# Nanobody variants against the partitioning protein ParA

The target is ParA from Alphaproteobacteria, an ATPase involved in chromosome partitioning. The site considered here is mostly helical and combines residues from near both ends of its chain.

Target sequence: MAVISVCSTKGGVGKTTLVICLADAYARQGGSVAIIDADPNGHVVTWRERAGEGGQVDVIGGVTQANILDRISEAAARYSIVFVDLEGAASQAVTYAIAESDLVLIPSKVSGMDLQEVFRTYEVVQRAEKMLKRRIPARVVLTQMSPLQSRVAAHARAEIQTASIPVLQTEVIQRAAYQALHFTGLSPSAPDGDAKAAREVGATLEELLAVLAEQQQAA

Starting nanobody (VHH) sequence: QVQLVESGGGLVQAGGSLRLSCAASGFTSIIYIIGWYRQAPGKQRELVAAIGSYGITRYADFVEGRFTISRGNAKNTVYLQMNSLSVEDTAVYYCATNNLGPLSPSYRYWGQGTQVTVSS

Backbone model:
């Protein structure tokens, strides 16, 4: 089993959408998966209530600083993958979730302000590593990308890499299919979903699973 | 049951090329990673290159652009094209897979290995 914490800059909609898409893609392939909705706004819980036709993704709401460690431990015992959807980078709940994580995923757009939030989030991971005296793998995923802005994307990758922060090869392109999820409850991985979005989500999921497999090899 | 069969190893002069093949069968999962690992005498086994079901590749730093991993069309056959070989590339090369499938825990299967020997 694996715990994947997903930490974003403020604004959350790209992060929450990605978490839902990744979890649903894994579930539709027969995987046991849960999302711990640690965002006070409850967007994942709302999605689950609306998604009559989604895959079998369990959502754990009512998550607080006081219970998040127990919720993670309980879910990790029952599911092959547990996603933890976290708001912000500086809360105590974020620190607790990162401490229990096998992988931290940091979605980011490519603006300078977005990259500064990546650096701040990565510092939280580094502090947790120092306190726990263990490695906590972290990966940035570039989201809401435009095919017409390849130079901006390359610059952003170079800045992140200069800071020695690993970035996924896969990128998430800005697509209407991701916005439609919040109205319909249907993910791109559904049978009638957007094939290009579904392939991006699948490739992103595969890359995350590859990172997890490399860590388990060391054990 | 998962089976992995390597081929393509042999003796080659430094600066030369070899192409390794891995034929994989018996998978029940649709998400898996097939990789090449190598082990030189007295050293630990190390990743060389890996490729996943969606075509995402990864290479060890020491590869430095010399090797290319690829998949055959509609098959679980994986190739490692090795160019600009040096004596330091001499090792037994293993094909391996991680089952990343949603129905199974993480596990790894190994082939028997194929010897690559680079002479100076």
């Amino acid at each position: 089993m694996a715990v994947i914490s997903v930490c974003s800059t403020k604004g959350g909609v790209g992060k929450t959408t990605l978490v839902i898409c990744l979890a649903d893609a894994y579930a539709r392939q027969g995987g046991s998966v849960a999302i711990i909705d640690a965002d006070p706004n409850g967007h994942v819980v709302t999605w689950r209530e609306r998604a009559g036709e989604g895959g079998q993704v369990d959502v754990i709401g009512g998550v607080t600083q006081a219970n998040i460690l127990d919720r993670i431990s309980e879910a990790a015992a029952r599911y092959s993958i547990v996603f933890v959807d976290l708001e912000g980078a500086a809360s105590q709940a974020v620190t607790y979730a990162i401490a229990e994580s096998d992988l931290v995923l940091i979605p980011s757009k490519v603006s300078g302000m977005d990259l500064q939030e990546v650096f701040r989030t990565y510092e939280v991971v580094q502090r947790a590593e120092k306190m726990l005296k263990r490695r906590i793998p972290a990966r940035v995923v570039l989201t809401q990308m435009s095919p017409l802005q390849s130079r901006v994307a390359a610059h952003a990758r170079a800045e992140i890499q200069t800071a020695s922060i690993p970035v996924l090869q896969t990128e998430v392109i800005q697509r209407a299919a991701y916005q439609a999820l919040h109205f319909t409850g249907l993910s791109p991985s559904a049978p009638d979903g957007d094939a290009k979005a579904a392939r991006e989500v699948g490739a992103t999921l595969e890359e995350l699973l590859a990172v997890l497999a490399e860590q388990q090899q060391a054990a | 049951q998962v089976q992995l069969v390597e081929s393509g190893g042999g003796l080659v002069q430094a600066g030369g090329s070899l192409r390794l093949s891995c034929a994989a069968s018996g998978f029940t999962s649709i998400i898996y990673i097939i990789g090449w690992y190598r082990q030189a005498p007295g050293k630990q086994r190390e990743l060389v290159a890996a490729i996943g079901s969606y075509g995402i590749t990864r290479y060890a730093d020491f590869v430095e652009g010399r090797f290319t991993i690829s998949r055959g069309n509609a098959k679980n056959t994986v190739y490692l094209q090795m160019n600009s070989l040096s004596v330091e590339d001499t090792a037994v090369y293993y094909c391996a897979t991680n089952n990343l499938g949603p129905l199974s825990p993480s596990y790894r299967y190994w082939g028997q290995g194929t010897q690559v020997t680079v002479s100076s």

All structures and effects reported here come from computational prediction, not measurement. Numbering is sequential along each chain and follows no antibody scheme. Each mutant is made from the current lead and ranked against it. The first lead is the starting design, which cannot be placed reliably on ParA.

## I30Q

The predicted binding call for I30Q is a large gain. The nanobody now adopts a defined pose, with Q30 in CDR1 forming a backbone hydrogen bond to target Q29. A backbone bond does not by itself explain the advantage over isoleucine. This mutant becomes the current lead.

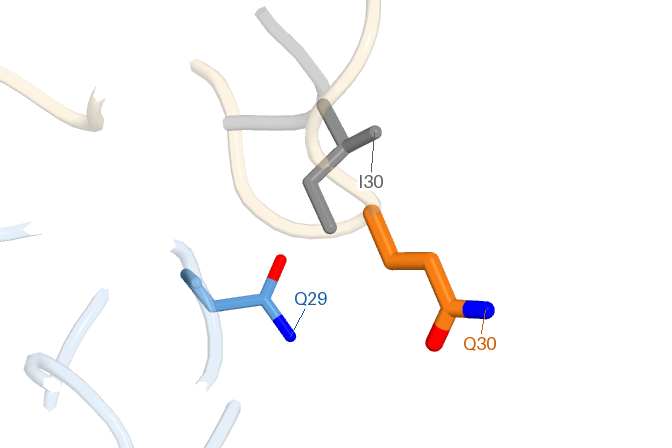
I30Q beside target Q29, with the old side chain gray, the new one orange and the target residue blue. Throughout, dashed lines are the polar contacts of just the one model drawn; only those that persist from model to model count as bonds in the text.

## S29T/S106E

With S29T/S106E, the modelled interaction is severely undermined. In the lead, CDR1 S29 hydrogen-bonds to target Q29, while CDR3 S106 only grazes target A213 and Q216. The mutant has no dependable pose, and neither replacement can be singled out.

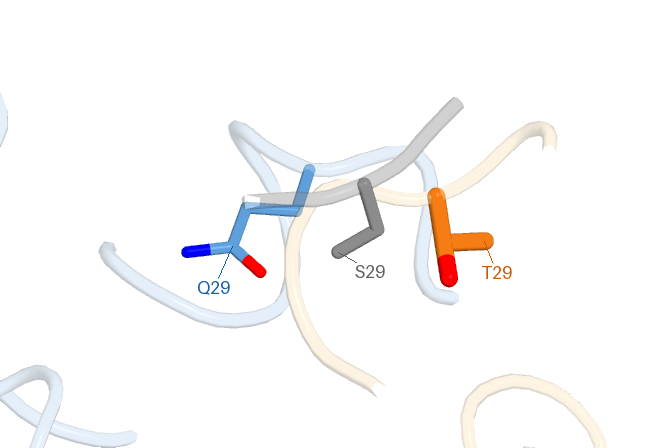
S29T beside target Q29.

## Y32F/G52N

For Y32F/G52N, much worse binding is likely. Y32 in CDR1 and G52 in CDR2 each make marginal contact with target E206 in the lead. Such light contacts do not explain why the mutant can no longer be placed reliably.

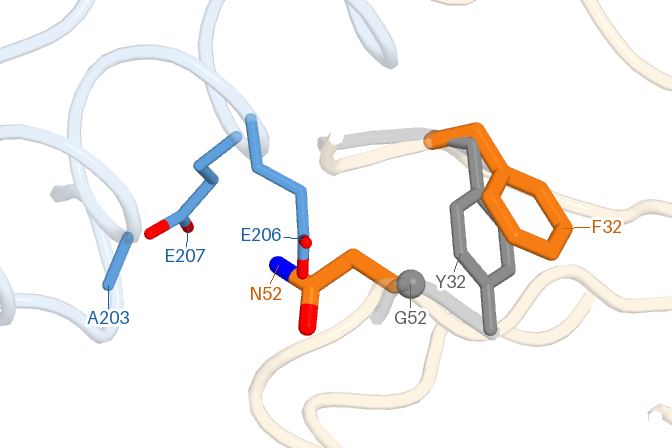
Y32F/G52N laid onto the earlier design's pose, with target A203, E206 and E207.

## I56T/L103G

The computed call for I56T/L103G is a loss. In CDR2, I56 rests against target Q169, T170 and E207; threonine keeps E207 and hydrogen-bonds to target E206. In CDR3, L103 lies against target Y26, Q29 and L209, with a backbone bond to Y26, whereas glycine merely brushes target S80. Removing the leucine's nonpolar surface is a plausible cause, though contacts also change elsewhere.

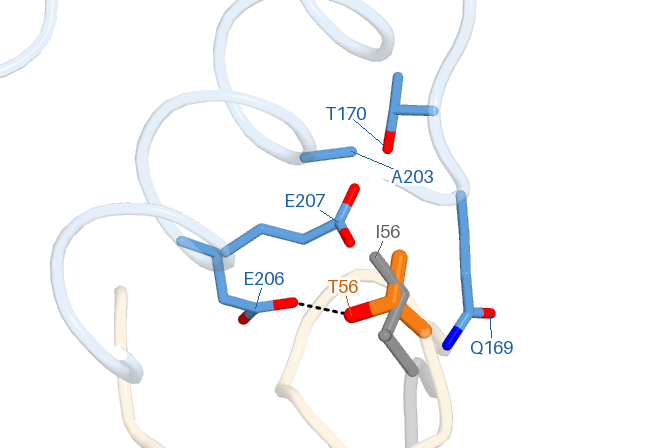
I56T with target Q169, T170, E206 and E207.

## I31F/G101L

Due to I31F/G101L, the predicted interaction is reinforced. In CDR1, F31 keeps the isoleucine's contacts with target Q29 and E206 and adds G202, L205 and L209. In CDR3, L101 meets target Y26, Q29 and G31, where glycine had no stable contact. The pose shifts, bringing binder L100 onto target L209 and breaking the hydrogen bond from binder S29. Both larger side chains probably bury more surface, but their shares cannot be separated. Both are carried forward.

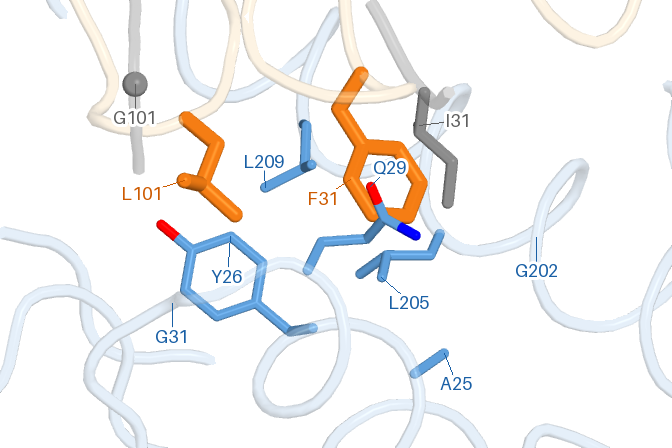
I31F/G101L with target Y26, Q29, G31, G202, L205 and L209.

## Q30L/R58N

In short, Q30L/R58N likely leaves binding unchanged. L30 retains the backbone bond and packing with target Q29, suggesting that the glutamine amide is dispensable. In CDR2, N58 gives up the arginine's salt bridge to target E214 at no evident net cost. The current lead stays.

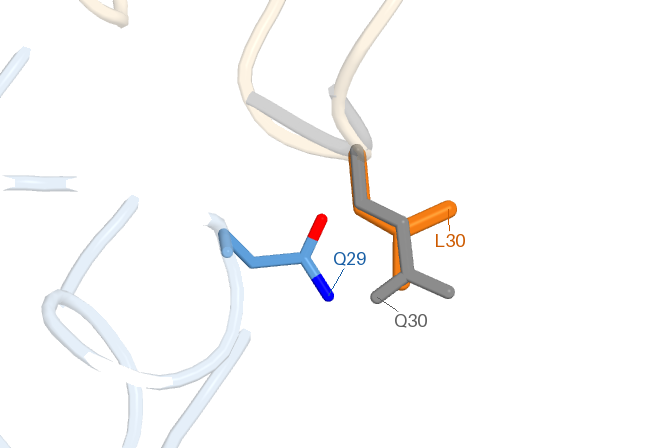
Q30L beside target Q29.

## G52K/S104Y

The predicted call for G52K/S104Y is a large loss. In the lead, G52 lightly touches target E206, and CDR3 S104 skims target A213 and Q216. Both replacements add bulk and the mutant finds no settled pose, but the contacts do not identify the cause.

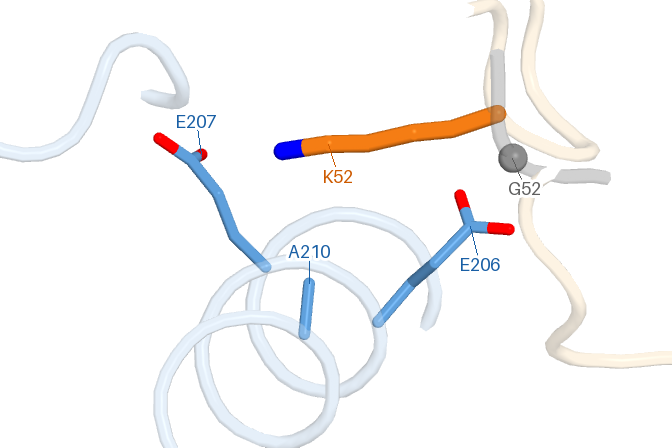
G52K with target E206, E207 and A210.

## Y54F

Y54F leaves the modelled interaction essentially undisturbed. This CDR2 ring still lies against target G202, A203 and E206 and the backbone bond to E206 persists, although contact with target R199 lapses. The tyrosine hydroxyl appears to add little in this pose. The lead keeps Y54.

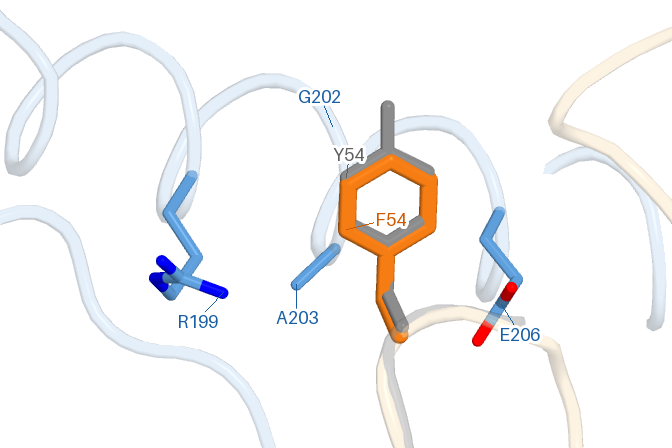
Y54F with target R199, G202, A203 and E206.

## I56T/R58N

For I56T/R58N, no real change in binding is expected. T56 trades packing against target Q169, T170 and A203 for a hydrogen bond to E206, and N58 again forfeits the salt bridge to target E214. The pair is not adopted, but its tolerance points to L103G as the likelier cause of the I56T/L103G loss.

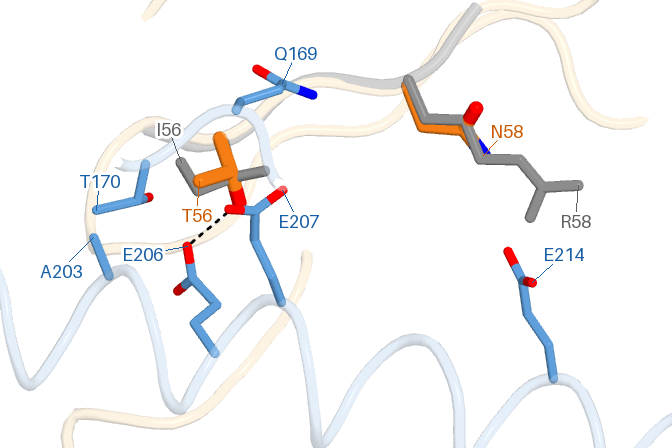
I56T/R58N with target Q169, T170, A203, E206, E207 and E214.

## I56Q/L100I

The computed binding call for I56Q/L100I is a large loss. In the lead, I56 contacts target Q169, T170, A203 and E207, and CDR3 L100 sits on target L209 and A210. The mutant lacks a reliable pose. Isoleucine branches closer to the backbone than leucine and may fit this helix poorly, though I56Q could also be responsible.

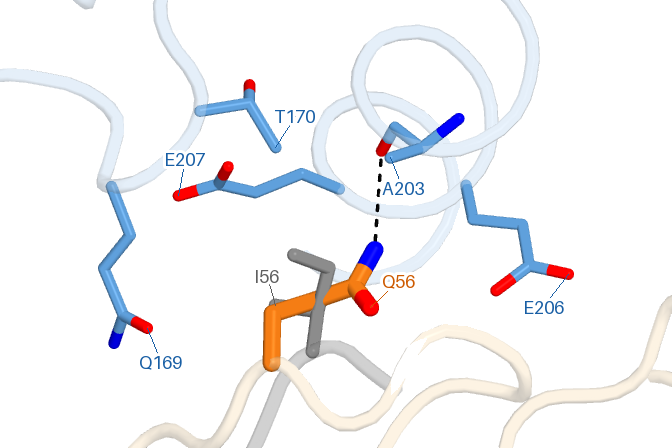
I56Q with target Q169, T170, A203 and E207.

## I56V

With I56V, the predicted interaction is about the same. The smaller valine keeps only target E207 among the isoleucine's partners, while binder R58 gains packing against target E214. The wider reach of I56 thus seems unnecessary, although it remains in the lead.

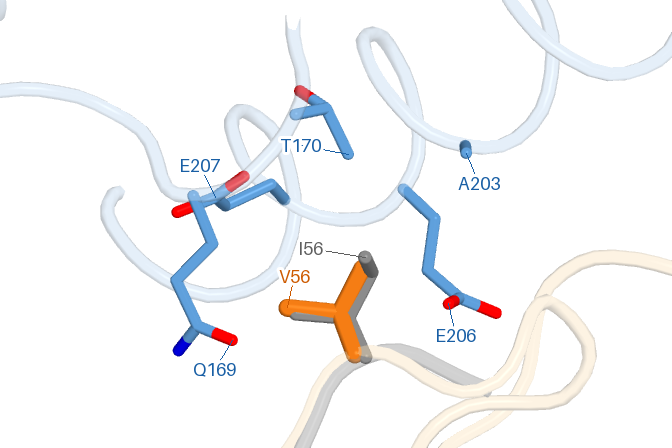
I56V with target Q169, T170, A203 and E207.

## I56H

The short version for I56H is likely no change. Histidine loses target Q169 and T170, stays against A203 and E207, and hydrogen-bonds to E206 and the A203 backbone. These polar contacts may offset the lost packing. The replacement is not kept.

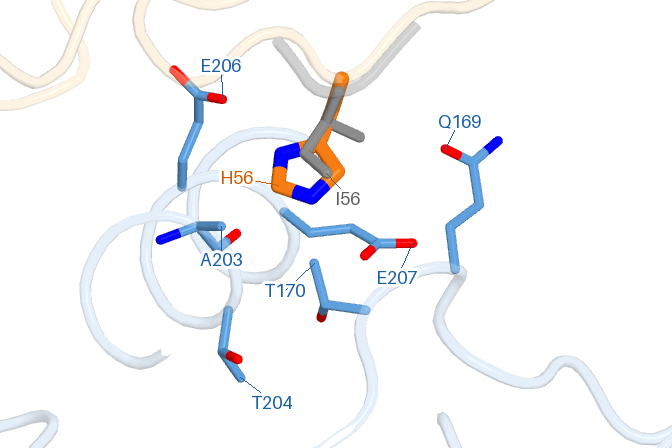
I56H with target Q169, T170, A203, E206 and E207.

## I56R/P102L

The predicted call for I56R/P102L is no change. R56 packs only against target E207, forming no salt bridge, and CDR3 L102 loses the proline's faint contact with target Y26. Binder S53 and Y54 lose hydrogen bonds to target E206, while binder L101 and L103 gain contacts, possibly in compensation. The lead is unchanged.

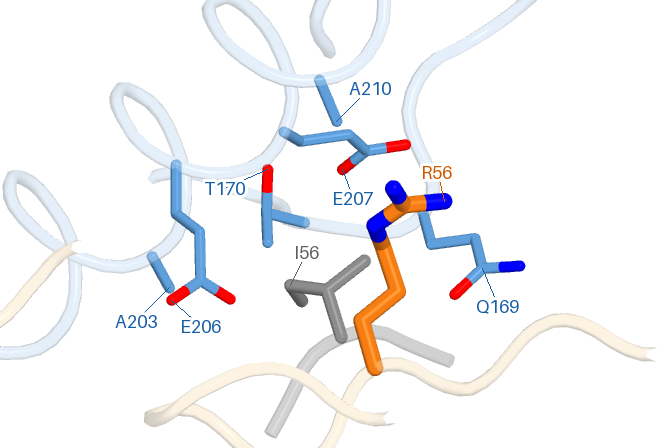
I56R with target Q169, T170, E206 and E207.

## G52L/S106W

Under G52L/S106W, the modelled interaction holds steady. Where the original residues make little or no contact, L52 reaches target E206, E207 and A210, and W106 reaches target A213, E214 and Q217. Binder I33, I56 and P105 lose contacts in exchange, and the pair is not adopted. Because leucine fits at position 52, bulk alone seems not to explain the losses involving G52N and G52K.

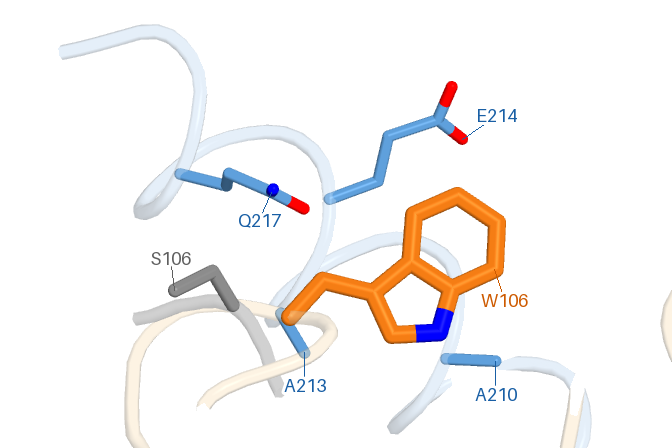
S106W with target A210, A213, E214 and Q217.

## L101E/L103F

For L101E/L103F, far worse binding is expected. E101 abandons the leucine's contacts with target Y26, Q29 and G31, and F103 meets target M1 instead of L209 and L212. Binder Q30 also loses its backbone bond. A charge probably suits the surface around target Y26 poorly, and a rigid ring may not fit where L103 does, but the two effects are not separated.

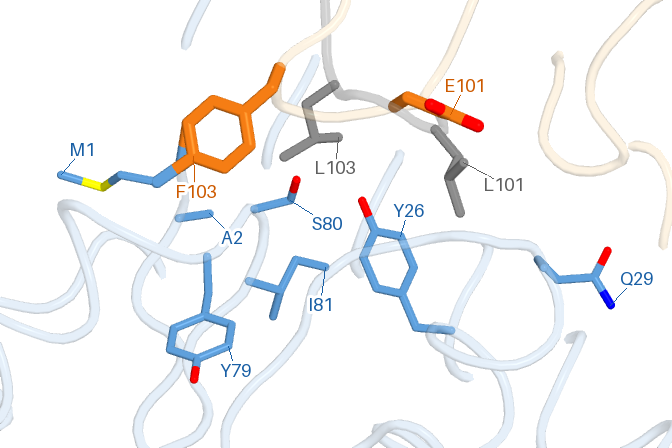
L101E/L103F with target M1, Y26, Q29, S80 and I81.

## Y54W

The computed call for Y54W is a loss. Tryptophan preserves the tyrosine's contacts with target R199, G202, A203 and E206, and binder G55 and I56 even gain backbone bonds to E206. The contacts do not account for this result.

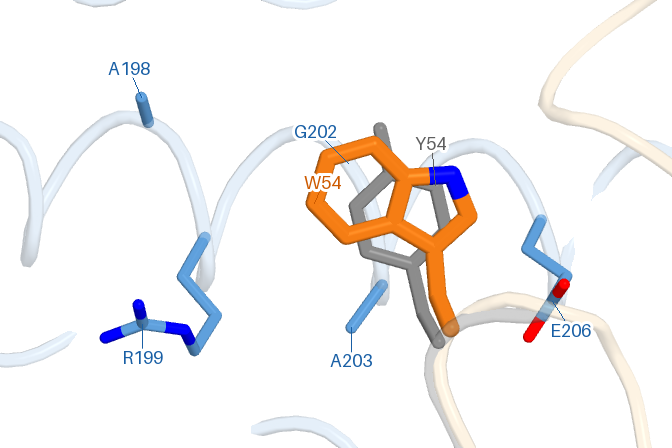
Y54W with target R199, G202, A203 and E206.

## L100M

Due to L100M, the predicted interaction is severely undermined. Methionine keeps target L209 and gains a backbone bond to target Y26, but loses target A210. Together with I56Q/L100I, this suggests that leucine's shape matters beyond its hydrophobicity, although the contact change is small for so large an effect.

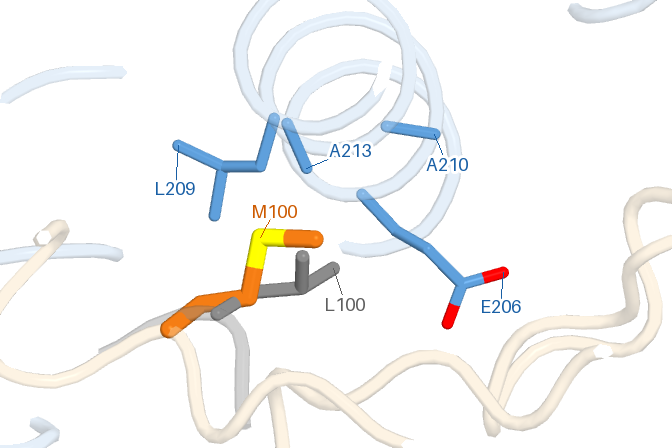
L100M with target E206, L209, A210 and A213.

## S53G/R58K

In short, S53G/R58K is predicted to bind better. In CDR2, G53 loses the serine's side-chain hydrogen bond to target E206 but keeps the backbone one. K58 preserves the salt bridge to target E214 and adds packing against it. Binder Y54 leaves target R199 and hydrogen-bonds to target Q29, while binder F31 gains target Y26. Glycine may let the loop settle differently, but neither replacement is tested alone. Both are kept.

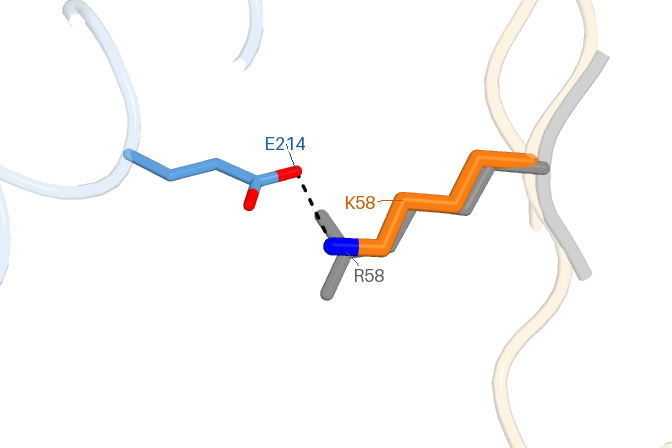
R58K beside target E214.

## The final design and what the predictions favor

The highest-ranked design carries I30Q/I31F/S53G/R58K/G101L. It ranks far above the start, and its interface is predicted with confidence.

Final sequence: QVQLVESGGGLVQAGGSLRLSCAASGFTSQFYIIGWYRQAPGKQRELVAAIGGYGITKYADFVEGRFTISRGNAKNTVYLQMNSLSVEDTAVYYCATNNLLPLSPSYRYWGQGTQVTVSS

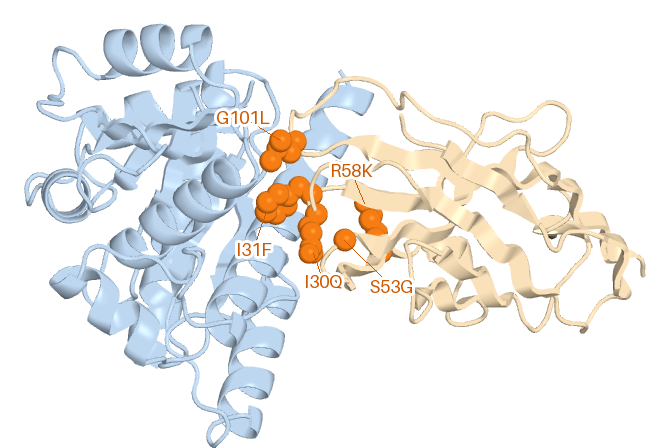
The final complex, with the target pale blue, the binder pale orange and side chains that differ from the start as orange spheres.

The predictions favor hydrophobic side chains over target Y26, L205, L209 and L212, supplied by binder F31 and leucines at 100, 101 and 103. Binder position 30 makes a backbone bond to target Q29 and accepts glutamine or, as tested alongside R58N, leucine.

They also favor a CDR2 backbone that hydrogen-bonds to target E206 through positions 53 to 56. Glycine at 53 paired with lysine at 58, facing target E214, ranks best. Binder position 54 suits tyrosine or phenylalanine, while 56 tolerates varied side chains.

On the binder, the predictions argue against isoleucine at 30, tryptophan at 54 and methionine at 100. Less certainly, because the evidence comes from paired replacements, they disfavor other changes to the CDR3 leucines, asparagine or lysine at 52, and S29T/S106E. Extra contacts alone do not ensure better predicted binding.